The target is a DUF1801 domain-containing protein from an Actinomycetes bacterium.

Target sequence: MTVIDDFLVGVKEPQRSVLLELRKVILEFIPDAEECISYNLPCFKVDGKGIAGFDAYKNHNSYFPFSGHVFQELTSELEGYTFTKGSLHFSKDECLPRDLVKRLIEVRLAQAF

Starting binder: MSEEELKILILIYKANPEEFKKYMDQYIEEFSMEDIAILVENIAPNMSEEEREEFMKEFAERYREFEESQ

This is the structural model for those sequences.
Amino acid sequence: MTVIDDFLVGVKEPQRSVLLELRKVILEFIPDAEECISYNLPCFKVDGKGIAGFDAYKNHNSYFPFSGHVFQELTSELEGYTFTKGSLHFSKDECLPRDLVKRLIEVRLAQAF
Amino acid sequence: MSEEELKILILIYKANPEEFKKYMDQYIEEFSMEDIAILVENIAPNMSEEEREEFMKEFAERYREFEESQ
Repeated sequence: MTVIDDFLVGVKEPQRSVLLELRKVILEFIPDAEECISYNLPCFKVDGKGIAGFDAYKNHNSYFPFSGHVFQELTSELEGYTFTKGSLHFSKDECLPRDLVKRLIEVRLAQAF
Repeated sequence: MSEEELKILILIYKANPEEFKKYMDQYIEEFSMEDIAILVENIAPNMSEEEREEFMKEFAERYREFEESQ
């Protein structure tokens, strides 16, 4: 059981299952990531750099790219989503599409390394 | 957000933490939390490690409140 598993025990359904699914998807693309809690939220680090993170909120979930320059590379793929430069909102009931998560991670990794 | 704007936000935080909260929403939409942490480290060399950590803790708490309001 990792620190993110422990964190998610406190999250109610359906968001707990949705975020557990997102965790699995993230680890498909960065299997060597260190899981940690940063900024009081689940974070996935590669070589000490935050690559992906997420949390649950009352009305939505959020994906955190840990750079304010990731989403601008993906504007067409993000049509229909609400986001700021640092937070991508998604449904309490439905995980982000696998291919979108792949792209978010790829863009972030290319910037970080 | 520009470095100049971030310097102003840091000064507001140090002078009046309650006033800091009034400007937070402007800056939350412009930066990730990690971007802010990097900028704070680079533009506030006279802040102790403790002061930087406290600033980022309060920024992260305000960020969470912003997300909850959406």

Every structure and binding outcome described here is a computational prediction, not a measurement.

Q: Is predicted binding to the target worse or better with I36Q?

A: Worse. I36, in the binder's third helix, has no steady target contact in the starting design, yet with glutamine the complex cannot be modelled reliably. Perhaps a polar amide disturbs hydrophobic packing that supports the helix. The starting design remains the current lead.

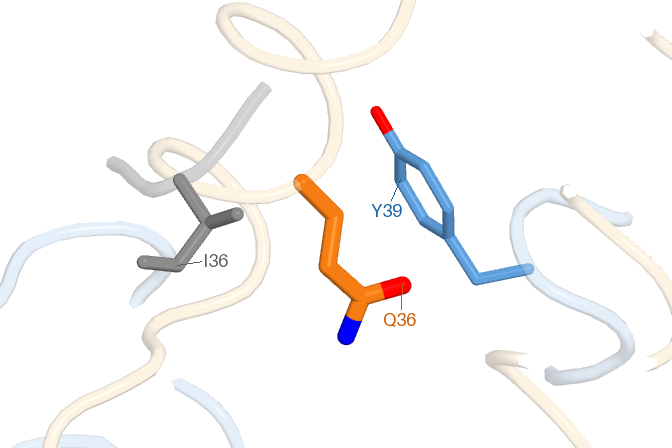
I36Q near target Y39, with the old side chain gray, the new one orange and the target blue. Throughout, dashed lines are the polar contacts of just the one model drawn; the text counts only contacts that most of the models share.

Q: Is predicted binding increased, decreased or unchanged by S32T together with E58D?

A: Increased. The binder's loop residue S32 rests against target F66 and S67. Threonine, which adds a methyl group, hydrogen-bonds to the F66 backbone and touches S67 and K85. Position 58, in the fourth helix, has no steady target contact before or after. Threonine is the likelier contributor, but neither substitution is tested alone. Both enter the current lead.

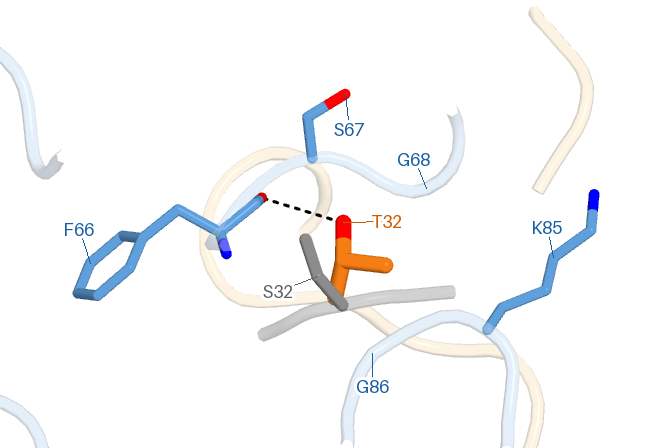
S32T with target F66, S67, G68, K85 and G86.

Q: Does A60T with Y63S bring about stronger predicted binding than that of the current lead?

A: No, it weakens. Both sit in the binder's fourth helix. Threonine keeps alanine's contacts with target Y39 and N40, but serine loses the contact Y63 makes with target F64, and gains elsewhere do not compensate. Losing the aromatic ring may be costly, as may threonine's branching in a helix; this round cannot separate the two.

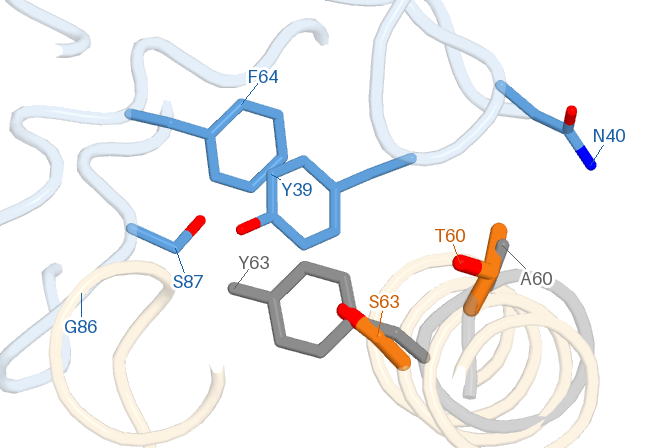
A60T and Y63S with target Y39, N40, F64, G86 and S87.

Q: Is F59Y positive, negative or null for predicted affinity?

A: Negative, most likely. Either ring at this fourth-helix position lies against target Y39, but the variant loses the backbone hydrogen bond between binder E34 and target F66. The added hydroxyl may shift the fit, though the local contacts do not show how.

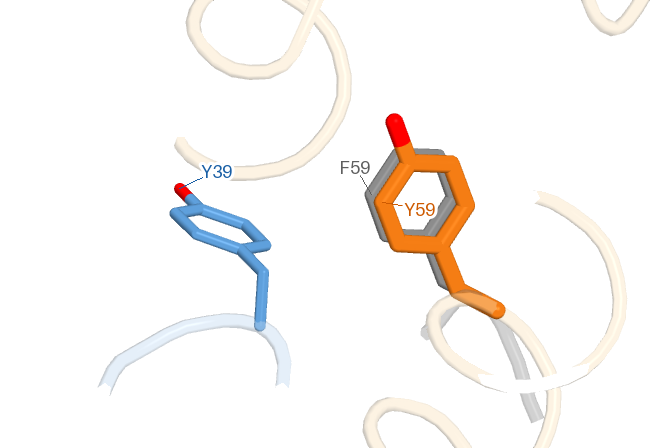
F59Y beside target Y39.

Q: What is the expected binding outcome of E68R?

A: Probably much diminished binding. E68, near the end of the binder's fourth helix, leans on target Y57 and hydrogen-bonds to the backbone of K58. Arginine only grazes Y57 and loses the bond, while binder R64 loses its hold on target A56 and Y57. A plausible reason is that arginine's side chain cannot accept a hydrogen bond as glutamate's does.

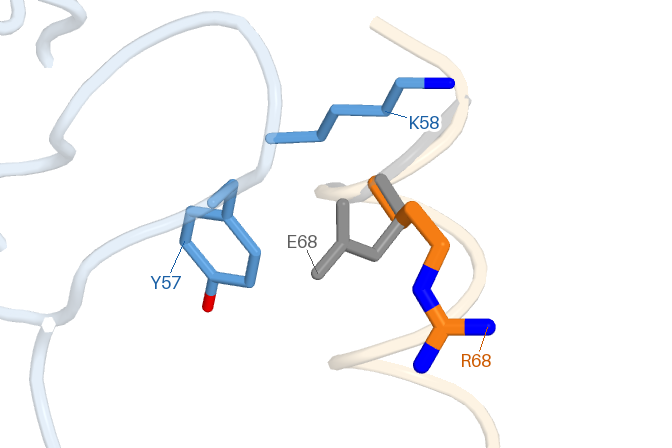
E68R with target Y57 and K58.

Q: Is the E68Q variant a gain or a loss for predicted binding?

A: Seemingly neither; a wash. Glutamine preserves both the Y57 contact and the bond to the K58 backbone on the target, although binder R64 loses its bond to target A56. Shape and hydrogen bonding thus appear to matter more here than negative charge. The current lead keeps E68.

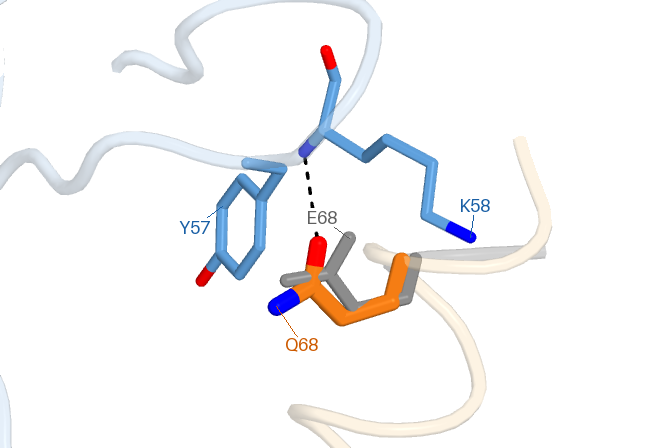
E68Q with target Y57 and K58.

Q: Is modelled binding worse or better with M33I?

A: Worse. M33, in the binder's third helix, nestles against target Y39, F64 and F66 and makes a backbone hydrogen bond to Y39. Isoleucine retains only side-on packing with Y39, and neighbouring binder E34 loses its bonds to target F66 and R108. Long, flexible methionine seems to reach among these rings in a way that branched isoleucine cannot.

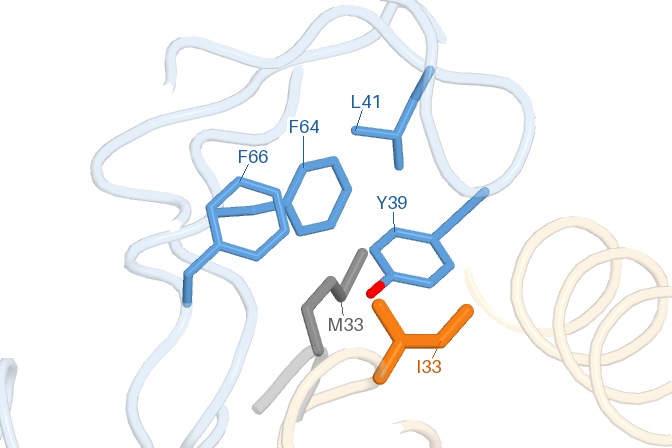
M33I with target Y39, L41, F64 and F66.

Q: Does E34Y leave predicted binding increased, decreased or unchanged?

A: Greatly decreased. E34, in the binder's third helix, forms a salt bridge with target R108, touches S67 and bonds backbone to backbone with F66. Tyrosine contacts target F64, F66 and S67 and bonds to the G86 backbone, but gives up both original bonds. Binder M33 also loses its bond to target Y39 and its contact with F66. The ring apparently finds new partners at the expense of better ones.

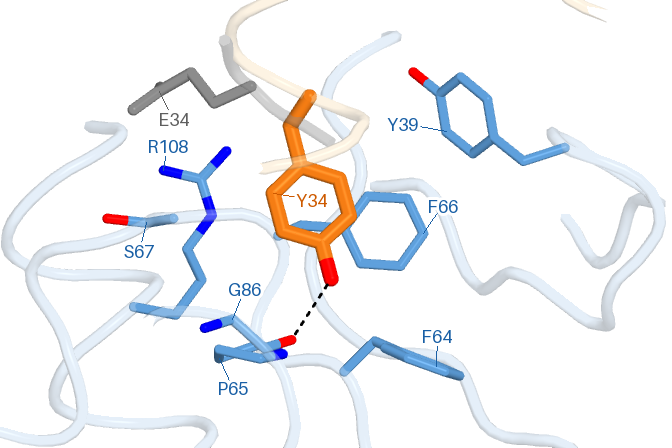
E34Y with target Y39, F64, F66, S67, G86 and R108.

Q: Does E34S yield stronger predicted binding than the current lead has?

A: No, it weakens. Serine has a hydrogen bond to the backbone of target F66, but neither the S67 contact nor the R108 salt bridge. Since a small neutral residue and a large one both fall short, glutamate's charge and reach probably matter.

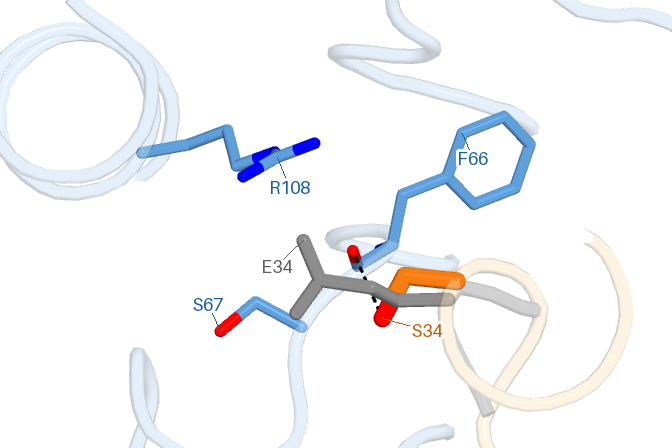
E34S with target F66, S67 and R108.

Q: Would you rate E67F as positive, negative or null for computed affinity?

A: Strongly negative, most likely. From the binder's fourth helix, E67 rests on target Y57 and hydrogen-bonds to H60, S62, S87 and H89. Phenylalanine's side chain can make none of those bonds, which may explain why no dependable binding arrangement emerges.

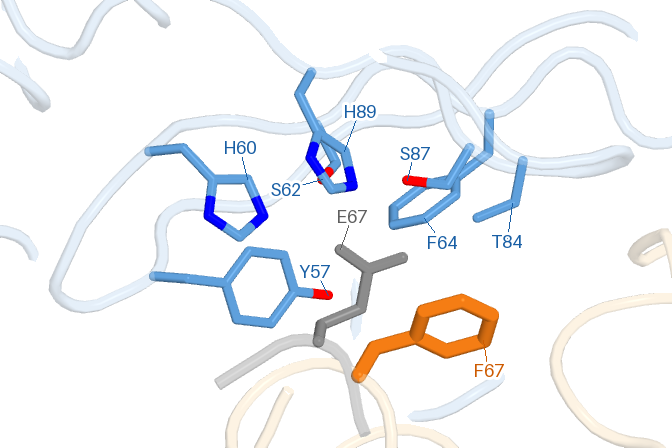
E67F, overlaid on the current lead's pose, with target Y57, H60, S62, S87 and H89.

Q: What binding outcome is expected of R64P?

A: Probably far weaker binding. Binder R64 forms a salt bridge with target D55, bonds to the A56 backbone and lies along Y57. With proline, the binder's placement becomes uncertain. Proline removes the charge and may also kink the fourth helix, so either could be responsible.

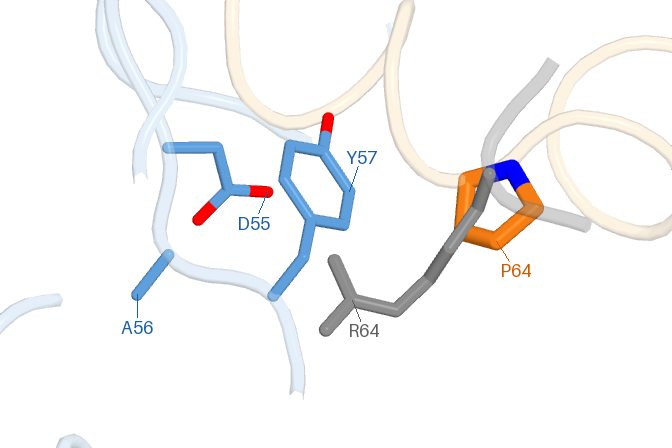
R64P, overlaid on the current lead's pose, with target D55, A56 and Y57.

Q: In your view, is E30A with E68M a predicted gain or loss for binding?

A: Seemingly a large loss, with no trustworthy model of the complex. In the current lead, second-helix E30 only brushes target K85, whereas E68 holds Y57 and the K58 backbone. Methionine lacks the hydrogen-bonding oxygen that glutamate and glutamine share, making it a suspect, but E30A may contribute too.

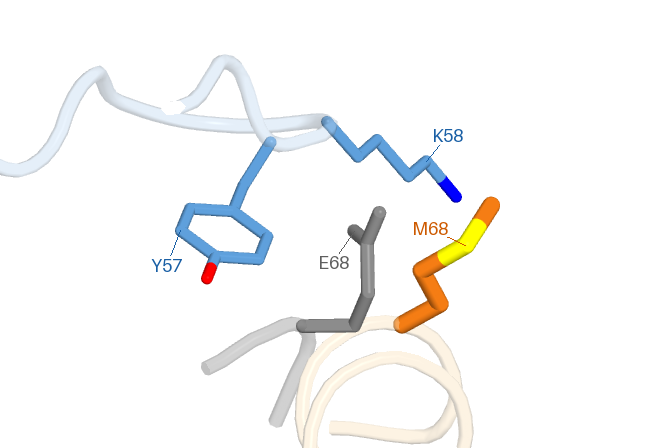
E68M with target Y57 and K58.

Q: With I43L, is binding predicted to be worse or better?

A: Better. Neither residue at this third-helix position makes steady contact with the target, so the contacts offer no explanation. Leucine generally suits helices better than isoleucine and may steady the binder's fold. I43L joins the current lead.

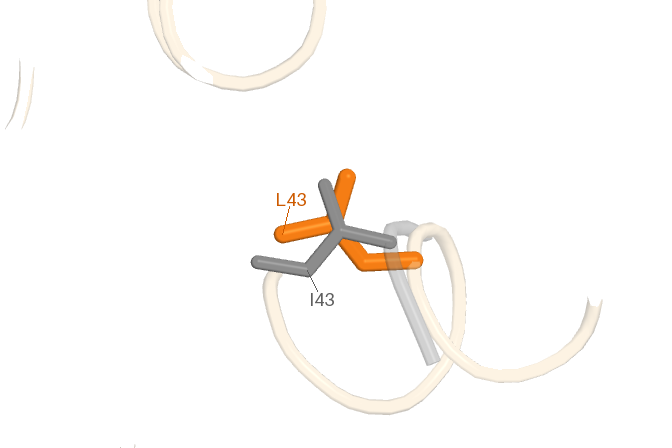
I43L, with no target residue close enough to be drawn.

Q: Would you classify expected binding with A60Q as increased, decreased or unchanged?

A: Sharply decreased. Glutamine still meets target Y39 and N40, as alanine does, but binder T32 loses its bond to the target's F66 backbone. Extra bulk may nudge the binder out of position, a reading consistent with the earlier variant containing A60T.

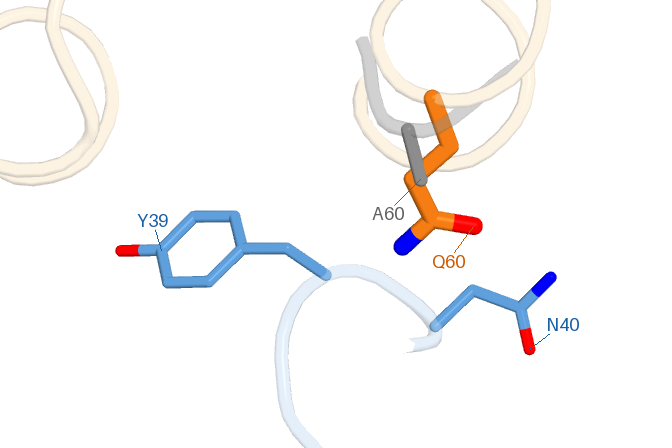
A60Q with target Y39 and N40.

Q: Does N42A bring stronger modelled binding than that of the current lead?

A: Yes, stronger binding is predicted. This third-helix position has no steady target contact with either residue, so the benefit is presumably indirect, perhaps from alanine's greater tendency to form helices. N42A is carried into the current lead.

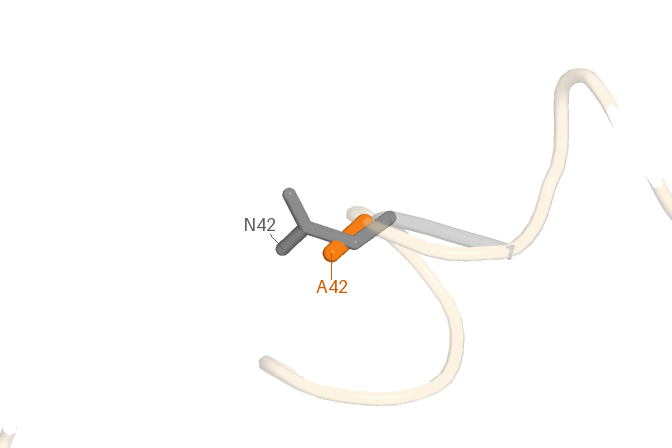
N42A, with no target residue close enough to be drawn.

Q: Is E34M with E67K positive, negative or null for predicted affinity?

A: Strongly negative, most likely, and the binder cannot be placed with any assurance. Methionine cannot replace E34's salt bridge to target R108, and lysine puts a positive charge where E67 bonds to the target's histidines and serines. Both seem unfavourable, but their shares are unknown.

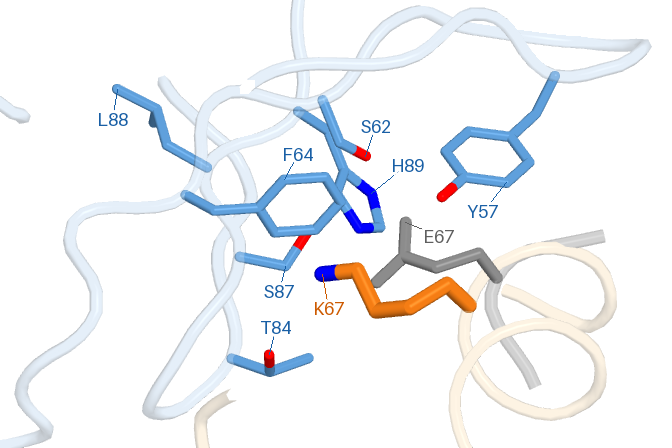
E67K, overlaid on the current lead's pose, with target Y57, S62, S87 and H89.

The best design overall carries S32T, N42A, I43L and E58D. It is predicted to bind far better than the starting design, with a confidently modelled interface.

Final binder: MSEEELKILILIYKANPEEFKKYMDQYIEEFTMEDIAILVEALAPNMSEEEREEFMKDFAERYREFEESQ

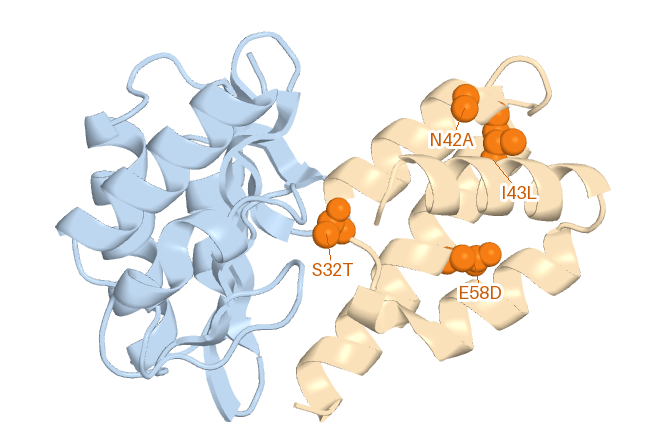
The final complex, with the target pale blue, the binder pale orange and the side chains that differ from the start as orange spheres.

The predictions favor a binder with polar anchors around a hydrophobic patch. The anchors are glutamate at 34 for target R108, arginine at 64 for target D55, and glutamate at 67 for target H60, S62, S87 and H89. Position 68 takes glutamate or glutamine to reach the target's K58 backbone.

Against the target's aromatic Y39, F64 and F66, they favor flexible M33, hydrophobic I36, F59 without a hydroxyl, small A60 and probably aromatic Y63. T32 beside the target's F66 and S67 is also preferred, though tested only alongside D58. Away from the interface, helix-friendly A42 and L43 appear to help.

They disfavor neutral residues at 34, bulk at 60, proline at 64, an aromatic ring at 67, and positive charge at 68 and probably 67. On this target, new contacts seem a poor trade for the established hydrogen bonds and salt bridges.